The binder covers a patch of a bacterial protein annotated as acyl-coenzyme A thioesterase THEM4, where neighboring strands and a loop present aromatic and aliphatic side chains among several basic ones.

Target sequence: MNKKFHKNCFVCGKHSKNGLKLNFILHNNNTLSGEFKISKDYQGYDGILHGGIITAILDSSMIHLFYMKDGIELKTAKLNMRFIKPVPVEEPITIKAVACSDIRHFYKAKSRIICCDTIFAEAEGYFRK

The binder is a nanobody, starting from: QVQLAETGGGLVQPGGARTLSCAASESSADEYILGWYRQAPGKPRELVAEILNEDITYYGDSLKGRFTISRDNAANTVNLQMNNLAPEDTALYYCNAFFRRRGIDTDYWGQGTQVTVSS

Modelled complex:
Amino acid sequence: MNKKFHKNCFVCGKHSKNGLKLNFILHNNNTLSGEFKISKDYQGYDGILHGGIITAILDSSMIHLFYMKDGIELKTAKLNMRFIKPVPVEEPITIKAVACSDIRHFYKAKSRIICCDTIFAEAEGYFRK
Amino acid sequence: QVQLAETGGGLVQPGGARTLSCAASESSADEYILGWYRQAPGKPRELVAEILNEDITYYGDSLKGRFTISRDNAANTVNLQMNNLAPEDTALYYCNAFFRRRGIDTDYWGQGTQVTVSS
């Protein structure tokens, strides 16, 4: 796969000095996941992960899903977000992403943050080349 | 069955603008893409623009910036605004509707409307 893919990305880039450096794993059933503990440096309200950072993480997970699954580099066209429960910083969270459809030039995926076996946030993403 | 009717074609001077419209007779599918294609004489049909049922757009590589696709849900039309037209834009422009239903893909095509840019 392309060694330059997102290497300076704020979410996943190994060369992003102040980035999150999240690393995702693609599974055999074409779902993508990662388990992380996000520093309080990315909080909004005390102890609560900033909504913008949640959005960046879920967007990145879906972009990585299509890159790792199909080898394609997509751009985000639309994100629909649901913030269900306050996502804690400094606590283990799980990110899970799944592809929904690809039709013509458009790709759709869903991703969610799971904490304590409960969905805390989710996104529907639409992507294009 | 979906019926598509294009309007707005005709003669235009270089540098001119034109809006093509396509009226669609039916529009109730989960994955429903409306679009514009064009075919110049002696060339294959090529994508101009597409719009997903959630108003997400995609343009052919060489056409971005001059052409804009939009969707009017109240009028049940898809429109193509073409600006700064040049002779190479001369073509028969086709409206396309693409549906996916229960895993079956279906295309509908209009009869086309001619746009001719004087040289």

Residues are numbered sequentially along each chain, not by an antibody scheme. All structures and binding changes here are computed predictions, not experimental observations.

At the outset, the nanobody's CDR1 lies by target S101 and I103, CDR2 spans K78, F106, Y126 and R128, and CDR3 meets D102, I103 and R104. Each variant is compared with the parent sequence, meaning the best design so far.

## Variant 1: I33V

Against the target, the I33V form is predicted to perform better than the parent sequence. In CDR1, valine touches target I103, R104 and F106 just as isoleucine did. Binder E50 now also packs against R104, and binder D55 gains a salt bridge to K78, so the smaller side chain may let its neighbors settle closer. I33V is carried forward.

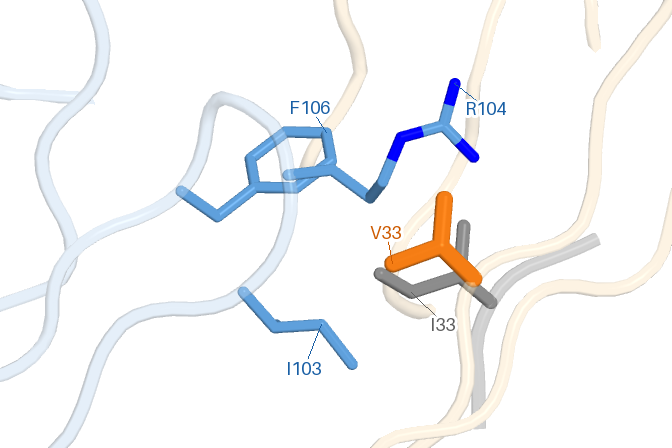
The I33V swap beside target I103, R104 and F106, with the old side chain gray, the new one orange and target residues blue. In every panel, a dashed line is a polar contact in that particular model; a bond that most other predictions lack is treated as absent in the text.

## Variant 2: D55I/Y58F

What D55I/Y58F does, in the model, is sharply reduce binding. In the parent's CDR2, D55 pairs with target K78, while Y58 rests against H105, F106 and R128. The swaps remove a charge and a hydroxyl, and no reliable bound structure emerges. Either could be responsible, and neither is kept.

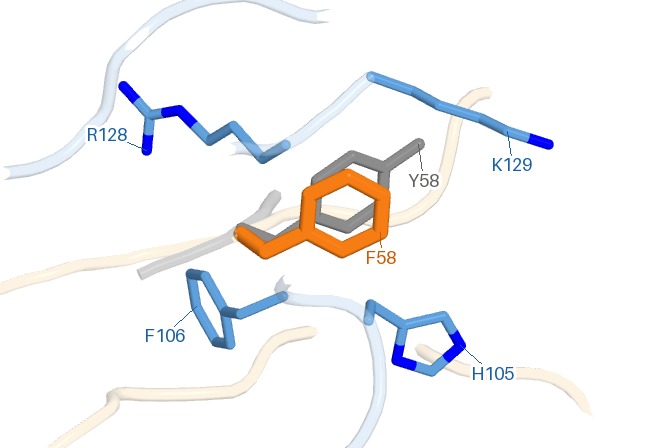
The Y58F swap with target H105, F106, R128 and K129.

## Variant 3: R100W

In terms of predicted binding, R100W makes the binder far inferior to the parent sequence. This CDR3 arginine hydrogen-bonds to the backbone of target D102, forms a salt bridge with its side chain and leans on I103. Tryptophan is bulky and uncharged, probably a poor substitute in this polar spot, and the model cannot place the variant with confidence.

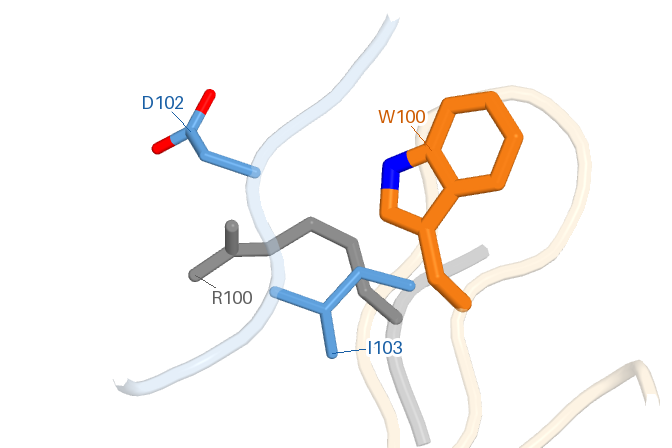
The R100W swap with target D102 and I103.

## Variant 4: L52R/R100H

L52R/R100H is expected to disfavor binding to the target. In CDR2, arginine keeps leucine's contacts with target F106 and Y126, but brings positive charge to an already basic surface. The shorter histidine loses the bonds to D102 and only grazes I103, and binder E50 stops packing against R104. Both swaps plausibly contribute, and the parent stays.

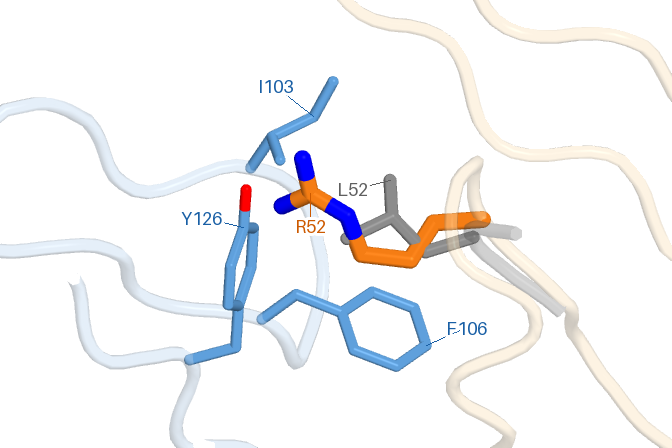
The L52R swap with target I103, F106 and Y126.

## Variant 5: D55Y

With D55Y, computed affinity for the target worsens. Tyrosine gives up aspartate's salt bridge to target K78 and finds no lasting partner. Binder E31 gains contacts with I103, K108 and Y126, but binder V33 loses its packing against F106, as does E50 against R104. The cost may lie in this wider shift as much as in the lost charge.

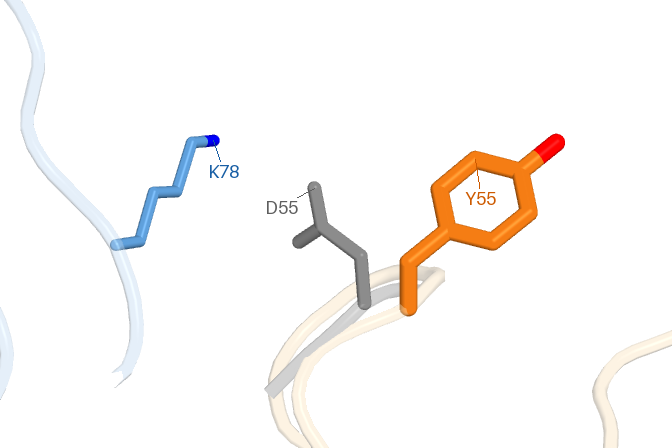
The D55Y swap with target K78.

## Variant 6: I56V

The I56V form is predicted to perform on a par with the parent sequence. Valine in CDR2 still reaches target K78, F106 and Y126. Binder D55 loses its salt bridge to K78, while binder E54 gains a backbone hydrogen bond to that lysine and packs against Y126. The changes seem to cancel, and the parent is retained.

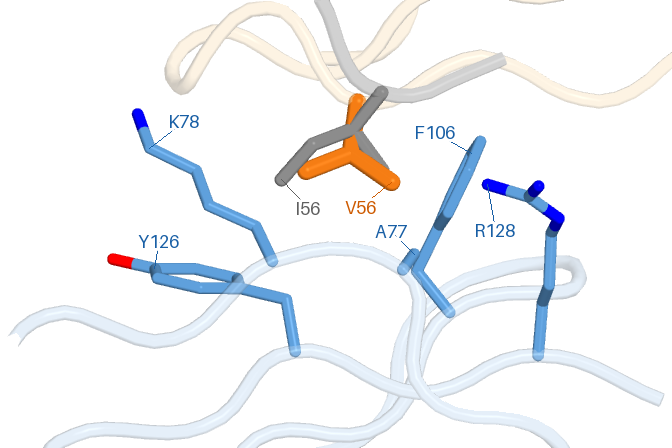
The I56V swap with target A77, K78, F106, Y126 and R128.

## Variant 7: Y58L/R100I

What Y58L/R100I does is reduce predicted binding. Leucine keeps tyrosine's contacts with target H105, F106 and R128, though without a flat ring. Isoleucine still touches I103 but cannot make arginine's polar bonds to D102. That is the visible loss, although the paired swaps leave the cause uncertain. Neither is kept.

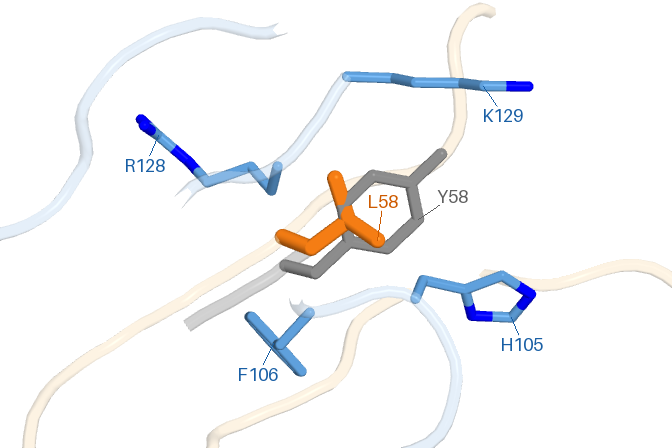
The Y58L swap with target H105, F106, R128 and K129.

## Variant 8: Y58F/R100Y

Y58F/R100Y presumably makes the binder far inferior to the parent sequence in predicted binding. It alters both the ring lying against target H105, F106 and R128 and the arginine bonded to D102, leaving no trustworthy complex to inspect. Y58F has now appeared twice with this result, but always beside another swap, so its own effect is unresolved.

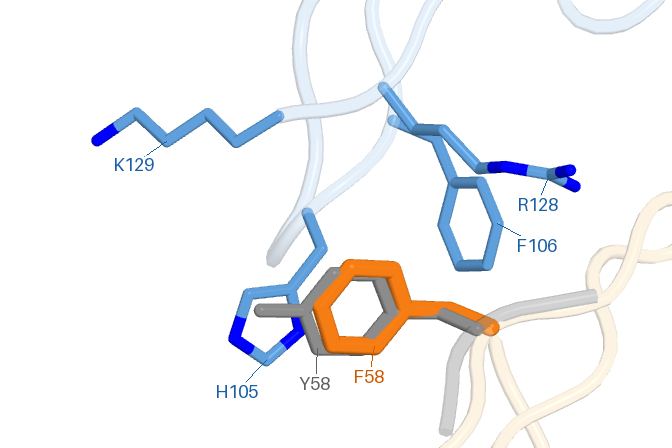
The Y58F swap shown against target H105, F106, R128 and K129.

## Variant 9: D55N/T57D

D55N/T57D in CDR2 has a roughly neutral influence on modelled binding. Asparagine lets go of target K78. Aspartate keeps threonine's hydrogen bond to R128, which runs through the backbone and so need not depend on the side chain. Binder E54 adds packing against Y126, and I56 against R128. The D55 salt bridge thus looks replaceable, but with no net gain the parent stays.

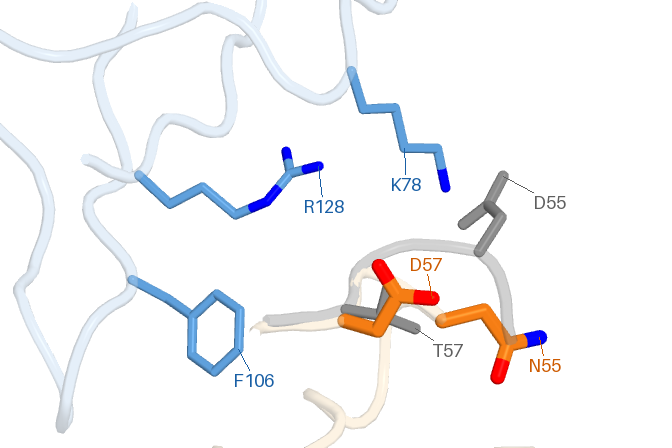
The T57D and D55N swaps with target K78, F106 and R128.

## Variant 10: Y58S/F98G

With Y58S/F98G, predicted affinity worsens greatly. The parent's Y58 covers target H105, F106 and R128, and its F98, in CDR3, covers I103 and R104. Serine and glycine offer little surface in place of these rings, and glycine may also loosen the loop. No dependable binding arrangement is found, and both swaps are dropped.

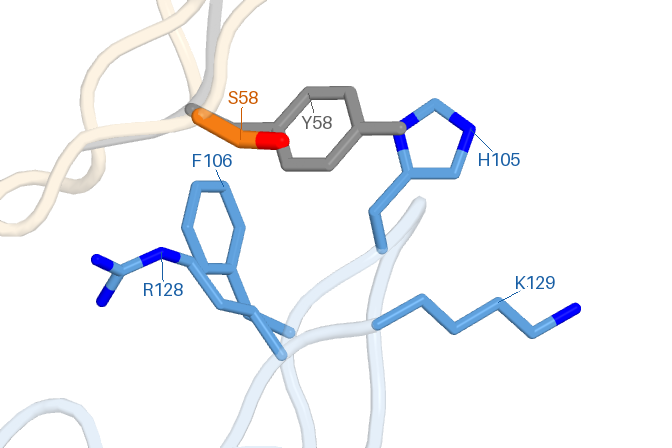
The Y58S swap with target H105, F106, R128 and K129.

## Variant 11: L52Y/F98L

Against the target, the L52Y/F98L form is computed to outperform the parent sequence. Tyrosine keeps leucine's contacts with target F106 and Y126 and extends to I103. At position 98, leucine packs against I103 and R104 as phenylalanine did, while binder Y58 loses touch with R128. A broader ring across the hydrophobic patch is a plausible explanation, though neither swap is tested alone. Both are carried forward.

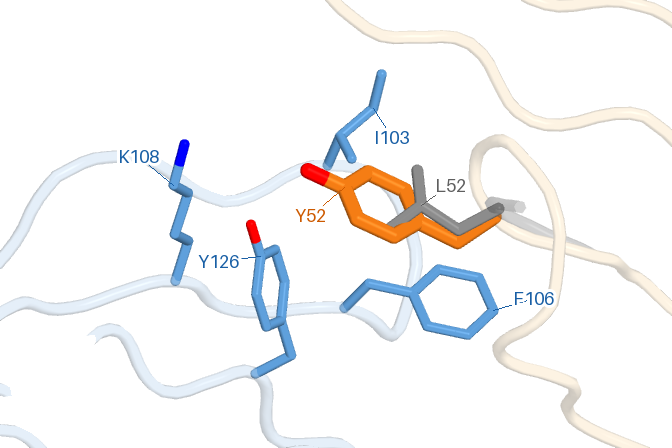
The L52Y swap with target I103, F106, K108 and Y126.

## Variant 12: N53Q/I56V

What N53Q/I56V does, by prediction, is boost binding. In CDR2, N53 had no lasting contact, and the longer glutamine just brushes target K108 and Y126. Valine keeps A77, F106 and Y126 but releases K78, which now packs against binder E54 and hydrogen-bonds with it through the backbone. Binder D55 loses its salt bridge, and E31 gains contact with I103.

I56V alone was neutral in an earlier parent, so the gain could reflect glutamine, the changed background or the combination. Both swaps join the parent sequence.

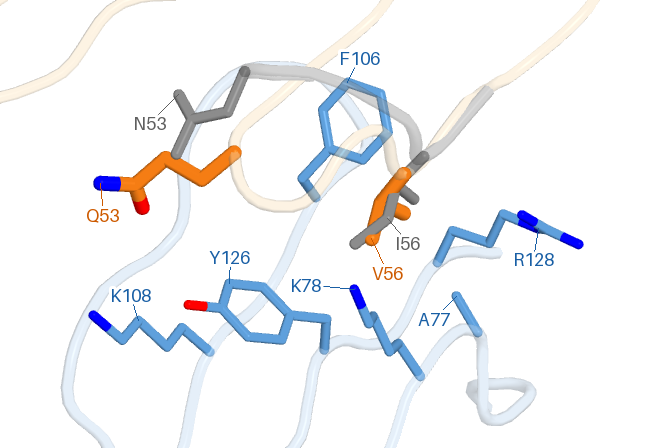
The I56V and N53Q swaps with target A77, K78, F106, K108, Y126 and R128.

## Variant 13: Y32D

In terms of predicted binding, Y32D leaves the binder on par with the parent sequence. Neither side chain at this CDR1 position steadily touches the target, which probably explains why so large a chemical change is tolerated. Binder E31 loses its packing against target I103, and the swap is not adopted.

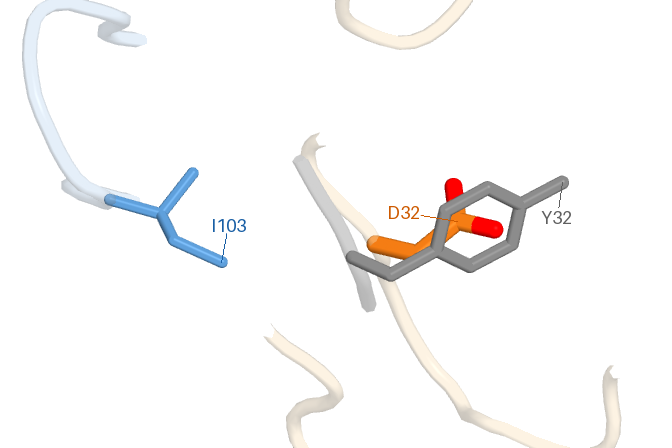
The Y32D swap with target I103.

## Variant 14: L98Y/R100Y

L98Y/R100Y in CDR3 is predicted to disfavor binding. Y98 keeps leucine's contacts with target I103 and R104. Y100 touches I103 but lacks arginine's hydrogen bond to the D102 backbone. Binder E31 also loses S101 and I103, while binder Y52 picks up a hydrogen bond to S101. The result fits a preference for arginine at 100, without clearing the other swap. The parent stays.

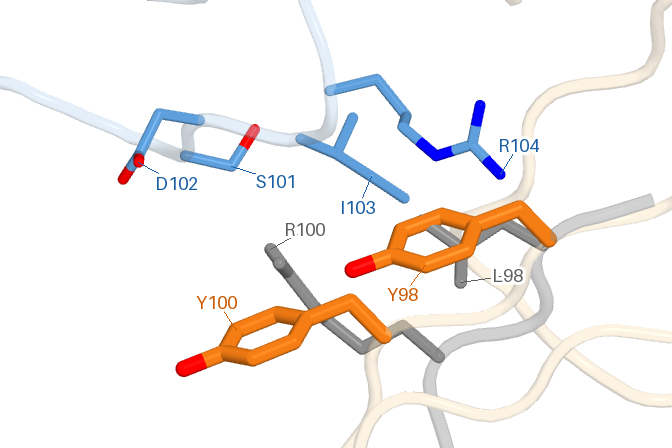
The L98Y and R100Y swaps with target S101, D102, I103 and R104.

## Variant 15: V56F

With V56F, expected affinity worsens greatly. Phenylalanine retains valine's contacts with target A77, F106 and Y126 and adds K78. However, binder E54 loses its packing and backbone hydrogen bond with K78, and binder Y58, which touches R128 in this parent, loses that contact. The ring probably crowds a space suited to valine or isoleucine, and it is not kept.

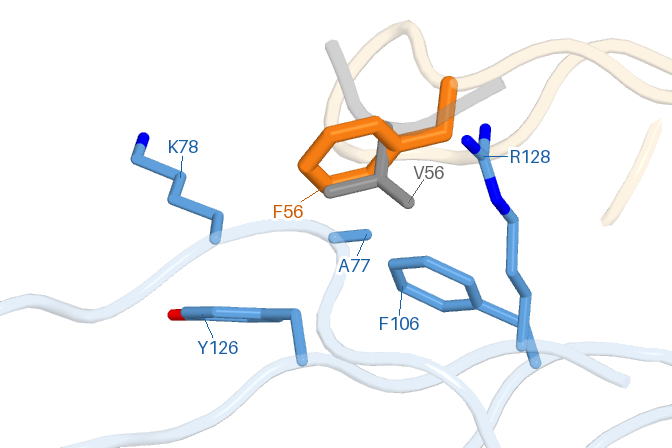
The V56F swap with target A77, K78, F106, Y126 and R128.

## What the target wants

The best design overall is I33V/L52Y/N53Q/I56V/F98L, predicted with a confident interface to bind far better than the starting nanobody.

Final sequence: QVQLAETGGGLVQPGGARTLSCAASESSADEYVLGWYRQAPGKPRELVAEIYQEDVTYYGDSLKGRFTISRDNAANTVNLQMNNLAPEDTALYYCNALFRRRGIDTDYWGQGTQVTVSS

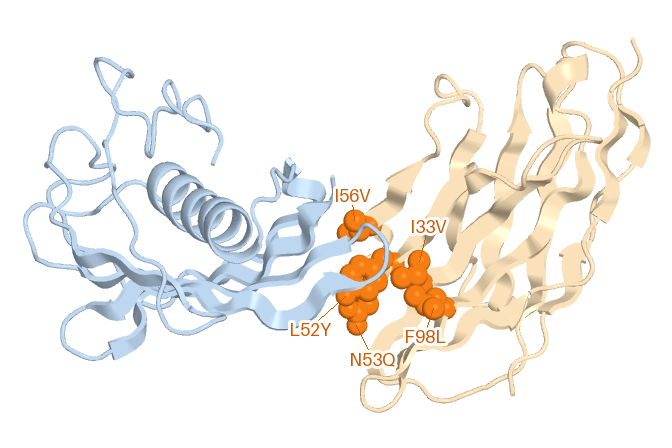
The final complex, with the target pale blue, the binder pale orange and side chains that differ from the start as orange spheres.

The predictions favor well-fitted hydrophobic cover over target I103, F106 and Y126. On the binder, that means valine at 33, a small branched side chain at 56, and the pairing of tyrosine at 52 with leucine at 98. Tyrosine is the safest choice at 58, against target H105, F106 and R128, although its replacements are only tested alongside other swaps.

Around this center, the modelled interface pairs polar groups. Target R104 is held by binder E50 and D107 through salt bridges and by Y37 and N96 through hydrogen bonds, though none of these is varied. Binder E31 meets S101, E54 meets K78, and the backbone at 57 meets R128. Binder position 100 appears to want arginine for reaching D102, since every variant replacing it is predicted to bind less well.

The predictions argue against aromatic bulk at binder positions 55, 56 and 100, and against stripping the side chains at 58 and 98 together. Position 32 appears to leave more room for change.